Designing a minibinder against an anti-sigma factor antagonist

The binder covers a mostly helical surface of the anti-sigma factor antagonist from Desulfocurvibacter africanus. Isoleucine, valine and leucine side chains form a nonpolar patch there, alongside polar and charged residues.

Target sequence: MEEFRVDTIGEARVIRFAGEITMDNAQELKNRGRQVVEGQGRAVVMDLSKVTFIDSSGIGFLIVLKSRCDEAGKRFALLSPSVQVRKTLRLVQLDAIFPVAANEGDMARILSL

Starting binder, 63 residues: MTVEELFELMKKLRDEIKNPEERKEFSIILNFLEDLEKKGKTTPEKLDFFFRALFDFYIQVQR

Predicted structure:
Amino acid sequence: MEEFRVDTIGEARVIRFAGEITMDNAQELKNRGRQVVEGQGRAVVMDLSKVTFIDSSGIGFLIVLKSRCDEAGKRFALLSPSVQVRKTLRLVQLDAIFPVAANEGDMARILSL
Amino acid sequence: MTVEELFELMKKLRDEIKNPEERKEFSIILNFLEDLEKKGKTTPEKLDFFFRALFDFYIQVQR
């Protein structure tokens, strides 16, 4: 099951996605993520709480999303990645690069807003 | 194929991407991997992971 929606919490746009992020949808997610970064807000948060699997193409999507935020002068964080997703992030050393909020209560602190 | 040859292949694939936004996205990922390699932060598993992602990306945008 794939579901993409965007919430606004304060100055942050929160991308909510449910399902797997793989080669089958990574290009679409890059396109939709770019539109979010180009829109309103001072921060983008990728909510991974309902993401059940992420492969190398999905990691590519996260890298591109972060880079576009950097170019736009916007803050970026991951929200609630599962243990399995965190293991993948650690494999590629993105756990040291991407700020991670464990829950929505931590977002303001993690984003430094 | 050596790691150096794979990086050169990825650069050739990047240059073949006609759409500027897709080429930029490909470049972002390739540059990230090159930076890790220059810092000595890659392993064979990590290189394989990213080269597969870049190749799959290329195939998707060229169909």

All structures and binding changes here are computed predictions, not laboratory measurements. Each variant is made from the running best, initially the starting binder, and every substitution is in the binder.

Q: Lys46, in binder helix 3, lies against target Val92 and Gln93 and hydrogen-bonds to the latter. How does lysine 46 to leucine stack up against the running best?

A: Ahead of it in predicted binding, so this becomes the running best. Leu46 keeps both neighbours without the hydrogen bond. An uncharged, nonpolar side chain probably sits more comfortably beside the target's valine.

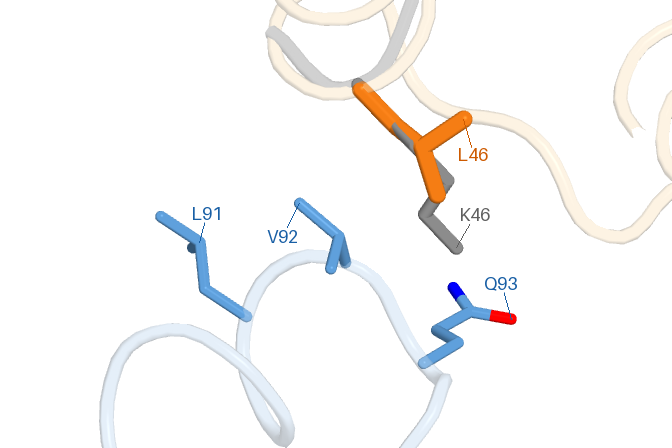
Lysine 46 to leucine, with the old side chain gray, the new one orange, and target Leu91, Val92 and Gln93 blue. Throughout, dashed lines are the polar contacts of just the one model drawn; some don't hold up in repeat predictions, and the text doesn't count them.

Q: Phe50, in helix 3, rests on target Ile59, Ile63 and Val92. Say we change phenylalanine 50 to tyrosine: gain, loss, or no real change?

A: No real change is predicted, and Phe50 stays. Tyr50 loses Ile59 but hydrogen-bonds to the Val92 backbone, while binder Leu36 reaches target Gln93. These changes may cancel out.

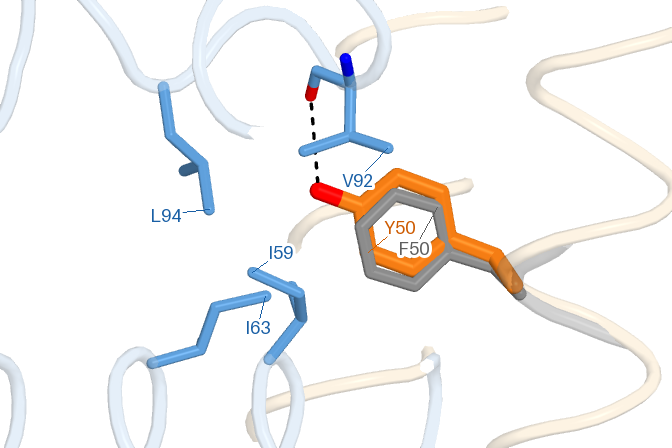
Phenylalanine 50 to tyrosine, beside target Ile59, Ile63, Val92 and Leu94.

Q: What is the binding consequence of phenylalanine 50 to serine, at the same contact with target Ile59, Ile63 and Val92?

A: Reduced binding, as modelled. Ser50 makes no lasting contact, probably being too short and polar for this patch. Binder Leu36 gains target Ile97, but binder Leu46 and Phe57 lose target Gln93 and Lys30, respectively.

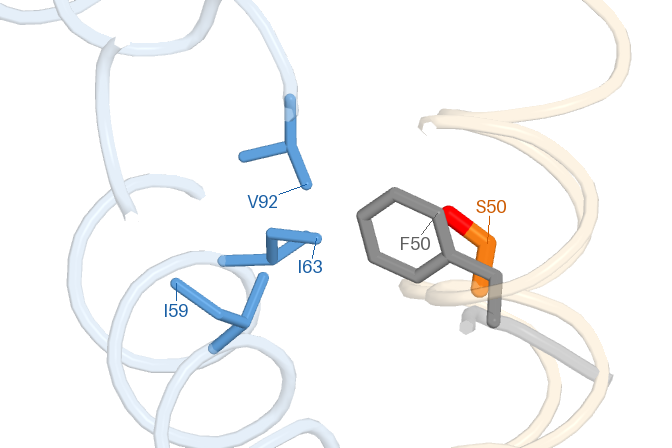
Phenylalanine 50 to serine, beside target Ile59, Ile63 and Val92.

Q: In helix 2, Lys24 forms a salt bridge with target Glu71 near the like-charged Arg68, and Phe32 touches target Ile63, Leu94 and Ile97. What is the effect of lysine 24 to glutamine with phenylalanine 32 to methionine?

A: Strongly negative, in the prediction. Gln24 only grazes Arg68 and Glu71, and Met32 retains just Ile63. The lost salt bridge, the thinner packing, or both could be responsible.

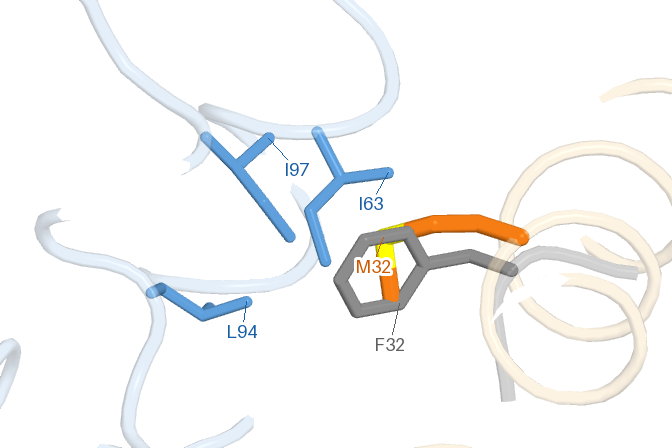
Phenylalanine 32 to methionine, with target Ile63, Leu94 and Ile97.

Q: Leu46 sits against target Val92 and Gln93. Should I expect leucine 46 to histidine to leave binding intact, or change it?

A: Expect a change for the worse. His46 keeps both contacts and adds a hydrogen bond to the backbone of target Leu91. Lysine also made a hydrogen bond and trailed leucine, so nonpolar character seems to matter more here.

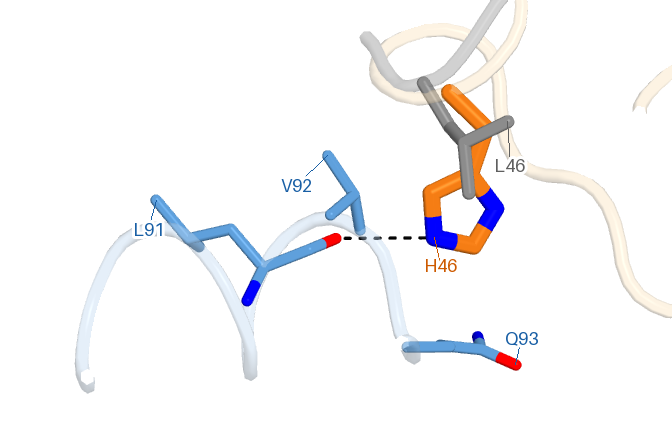
Leucine 46 to histidine, with target Leu91, Val92 and Gln93.

Q: In helix 2, Glu22 only brushes target Gln27. Glu25 hydrogen-bonds to that residue, lies against target Lys30 and Val64, and forms a salt bridge with Arg68. Does glutamate 22 to tryptophan with glutamate 25 to glutamine bring stronger binding?

A: No, predicted binding weakens sharply. Trp22 stays at the margin, Gln25 keeps only Val64, and binder Phe57 loses target Lys30. Removing the charge beside Arg68 is a likely cause, though the substitutions are not tested separately.

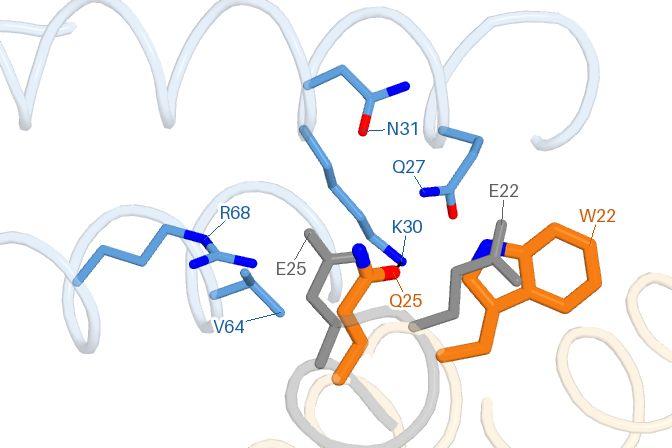
Glutamate 25 to glutamine and glutamate 22 to tryptophan, with target Gln27, Lys30, Val64 and Arg68.

Q: Phe50 contacts target Ile59, Ile63 and Val92. How does phenylalanine 50 to tryptophan compare with the running best?

A: Far behind it in computed binding. Trp50 keeps those contacts and adds target Gly60, while binder Phe57 loses target Lys30. The larger ring may overfill the space and disturb the fit of helix 3.

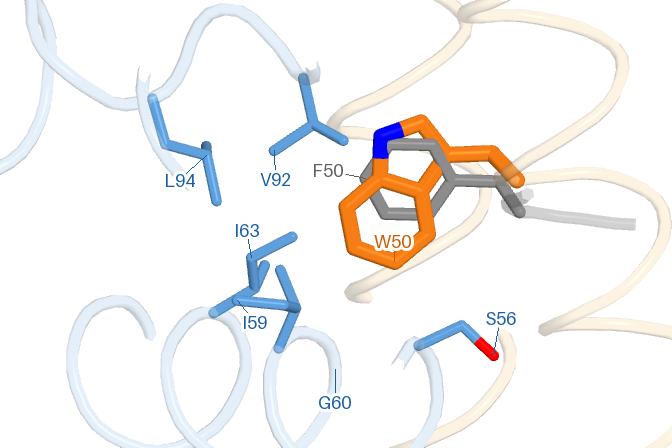
Phenylalanine 50 to tryptophan, with target Ile59, Gly60, Ile63 and Val92.

Q: Lys24 pairs with target Glu71, and Phe50 meets target Ile59, Ile63 and Val92. Say we combine lysine 24 to phenylalanine with phenylalanine 50 to tryptophan: gain, loss, or no real change?

A: A large predicted loss. The binder cannot be placed reliably, so contacts offer no explanation. Trp50 does badly alone, which leaves the contribution of Phe24 unknown.

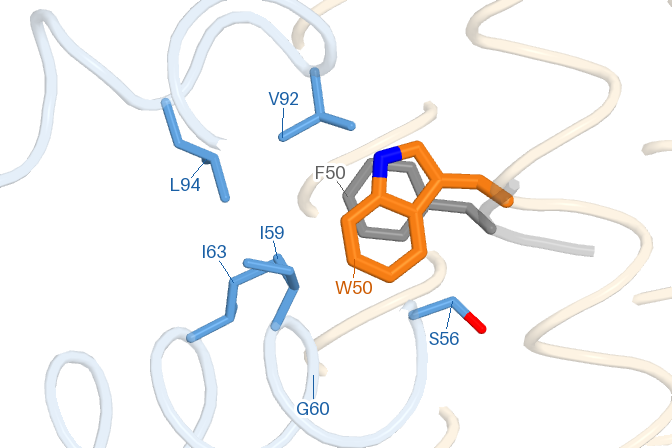
Phenylalanine 50 to tryptophan, near target Ser56, Ile59, Ile63 and Val92.

Q: Glu25 engages target Gln27, Lys30, Val64 and Arg68, while Phe49, in helix 3, covers target Ser56, Ile59 and Val92. How would you summarise glutamate 25 to tryptophan with phenylalanine 49 to leucine?

A: Greatly reduced binding is predicted, and the arrangement of the complex is too uncertain to read contacts from. Replacing an acid with a bulky ring could hurt, as could shrinking residue 49.

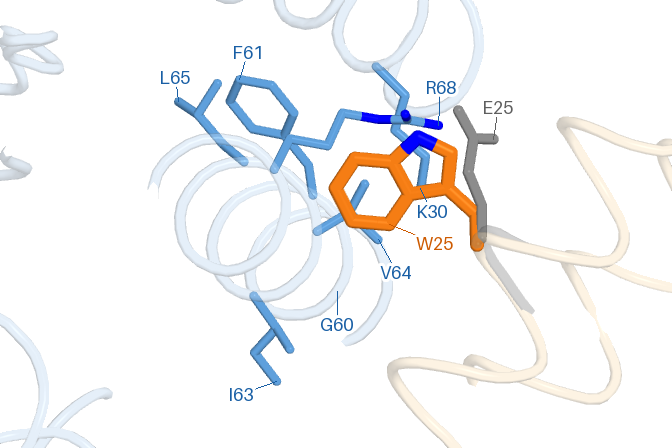
Glutamate 25 to tryptophan, laid onto the earlier design's pose, with target Lys30, Val64 and Arg68.

Q: Glu21, in helix 2, forms salt bridges with target Arg34 and Arg68. What is the effect of glutamate 21 to alanine?

A: Negative, as computed. Ala21 has no stable contact with the target. Because this substitution comes alone, it suggests that pairing an acid with these arginines helps hold the binder.

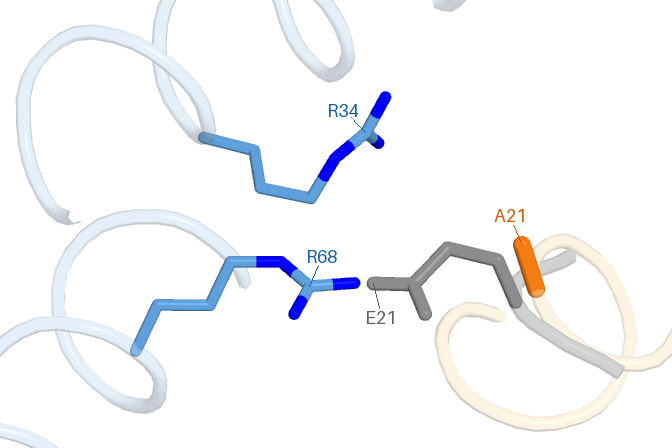
Glutamate 21 to alanine, with target Arg34 and Arg68.

Q: Glu25 meets target Gln27, Lys30, Val64 and Arg68, whereas Glu45, in helix 3, has no consistent partner in the running best. Should I expect glutamate 25 to isoleucine with glutamate 45 to isoleucine to leave binding intact?

A: Expect a large change for the worse. Ile25 touches only Lys30, Ile45 finds no regular partner, and binder Phe57 loses target Lys30. The missing salt bridge at position 25 is again a plausible cause, although Ile45 may contribute.

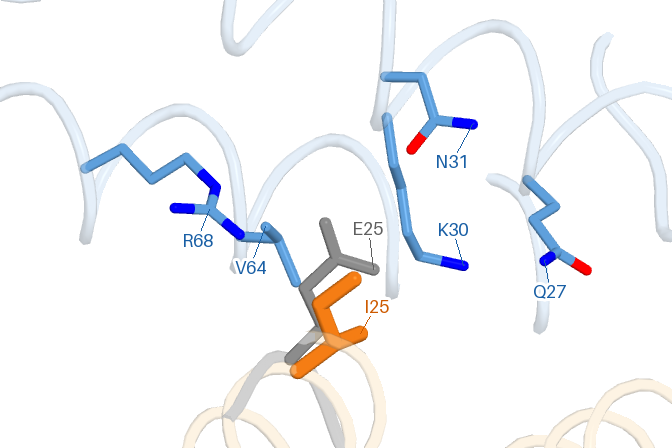
Glutamate 25 to isoleucine, with target Gln27, Lys30, Val64 and Arg68.

Q: Starting from those same contacts, does glutamate 25 to aspartate with glutamate 45 to histidine bring stronger binding?

A: Yes, much stronger binding is predicted, and both substitutions enter the running best. Asp25 gives up the Gln27 hydrogen bond but keeps Lys30, Val64 and the Arg68 salt bridge. Target Arg68 also gains a hydrogen bond with the backbone of binder Glu21 and packing from binder Lys24. His45 makes no lasting contact. The shorter acid may let helix 2 settle closer, but the credit belongs to the pair.

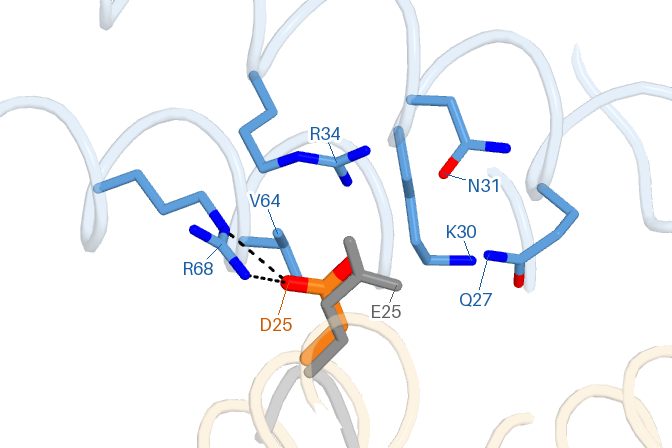
Glutamate 25 to aspartate, with target Lys30, Arg34, Val64 and Arg68.

Q: Thr43, in a binder loop, has no regular target partner, and Phe50 touches target Ile59, Ile63 and Val92. How does threonine 43 to asparagine with phenylalanine 50 to leucine stack up against the running best?

A: Ahead of it in modelled binding, and both are carried forward. Asn43 hydrogen-bonds to the backbone of target Leu91 and touches Gln93, while Leu50 keeps only Ile63. Binder His45, Leu46 and Phe49 gain target Leu91, Leu94 and Thr88, respectively, though Leu46 leaves Gln93 and the Glu21 backbone bond disappears. The loop contact, a smaller nonpolar residue 50, or both may seat helix 3 better.

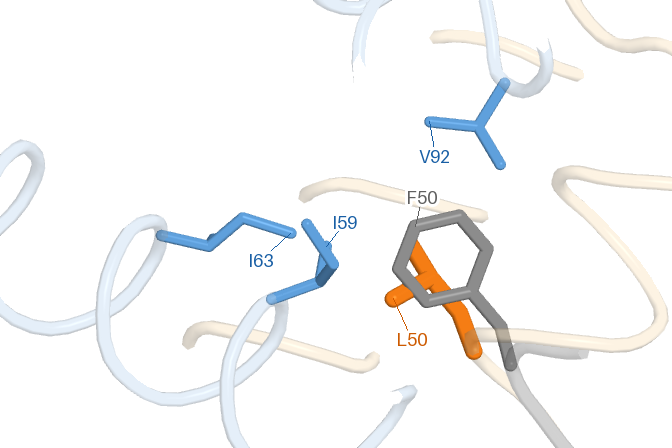
Phenylalanine 50 to leucine, with target Ile59, Ile63 and Val92.

Q: Phe32 lies on target Ile63, Leu94 and Ile97. Gln60, in binder helix 3, touches target Met23 and hydrogen-bonds to its backbone. Say we change phenylalanine 32 to histidine and glutamine 60 to tyrosine: gain, loss, or no real change?

A: A large computed loss. His32 loses Leu94, and Tyr60 trades Met23 for target Gln27. Binder Phe49 gains target Asp55, while binder Arg52 leaves target Ser56. A polar ring may suit the nonpolar patch poorly, but this variant alone cannot assign the blame.

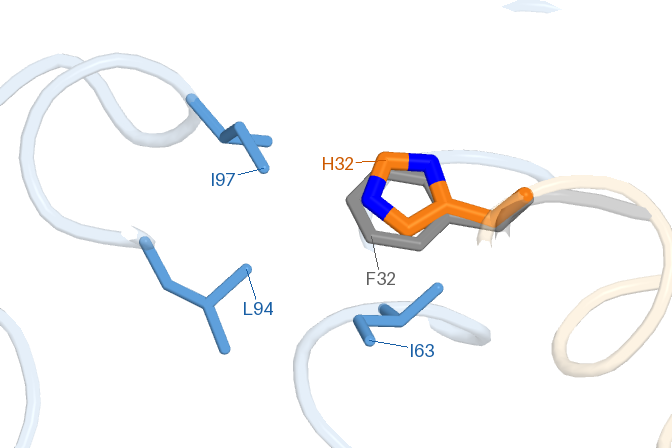
Phenylalanine 32 to histidine, with target Ile63, Leu94 and Ile97.

Q: Ile29, in helix 2, covers target Gly60 and Val64, and Asp56, in helix 3, touches target Met23. What is the binding consequence of isoleucine 29 to threonine with aspartate 56 to serine?

A: Reduced binding is predicted. Thr29 scarcely reaches its neighbours, while the new serine keeps Met23. Binder Ile28, Arg52 and Phe57 lose target Ile63, Ser56 and Lys30, respectively. Less nonpolar bulk at position 29 may loosen the fit, though neither substitution is isolated.

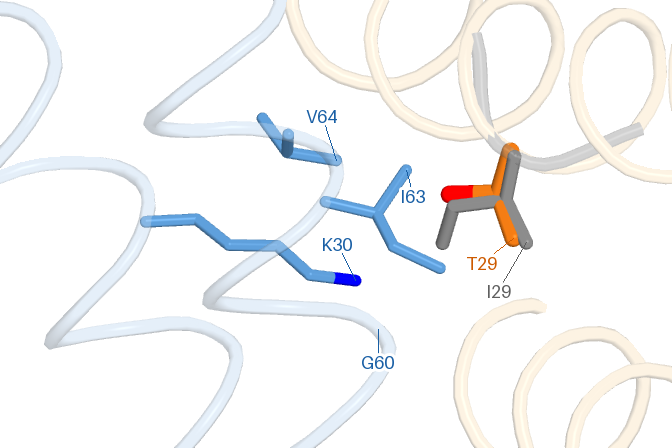
Isoleucine 29 to threonine, with target Lys30, Gly60, Ile63 and Val64.

Q: Gln60 rests on target Met23 and bonds to its backbone. Does glutamine 60 to tyrosine, by itself, have a positive, negative or neutral effect?

A: About neutral in the prediction, so Gln60 stays. Tyr60 lies against target Met23 and Gln27, perhaps making up for the hydrogen bond. This points to His32 as the main cause of the loss when the two are combined.

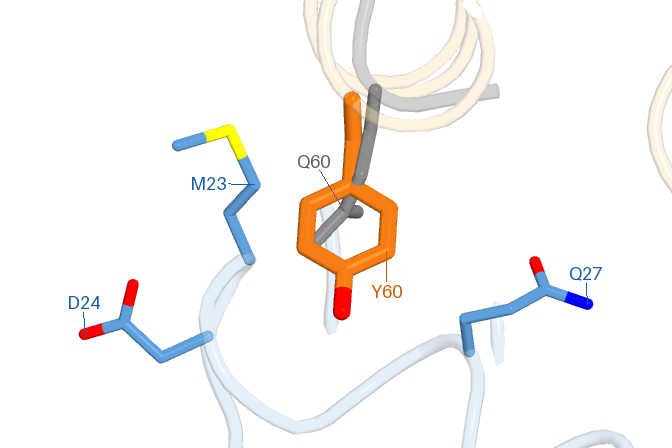
Glutamine 60 to tyrosine, with target Met23, Asp24 and Gln27.

The best design overall carries Asp25, Asn43, His45, Leu46 and Leu50. It is predicted to bind far better than the start, and its interface is modelled with confidence.

Final sequence: MTVEELFELMKKLRDEIKNPEERKDFSIILNFLEDLEKKGKTNPHLLDFLFRALFDFYIQVQR

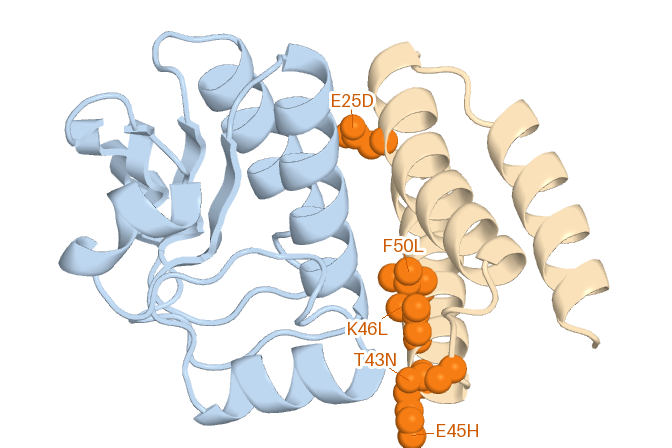
The final complex, with the target pale blue, the binder pale orange, and side chains that differ from the start as orange spheres.

Against this target, the predictions favor a nonpolar core with acids along one edge. On binder helix 2, Glu21 faces target Arg34 and Arg68, and Asp25 also pairs with Arg68. Every variant lacking either acid falls behind, although position 25 is only ever changed alongside another. Binder Ile28, Ile29 and Phe32 cover the patch around target Ile63 and Val64, where substantial nonpolar side chains appear preferred.

On binder helix 3, the predictions favor leucine at 46 and a medium to large nonpolar residue at 50, beside the retained Phe49. Phenylalanine and tyrosine serve about equally at 50, and leucine does better when accompanied by Asn43, which bonds to the target backbone. Position 60 accepts glutamine or tyrosine. The predictions argue against serine or tryptophan at 50, histidine at 32 or 46, and removing the acids that face the target's arginines.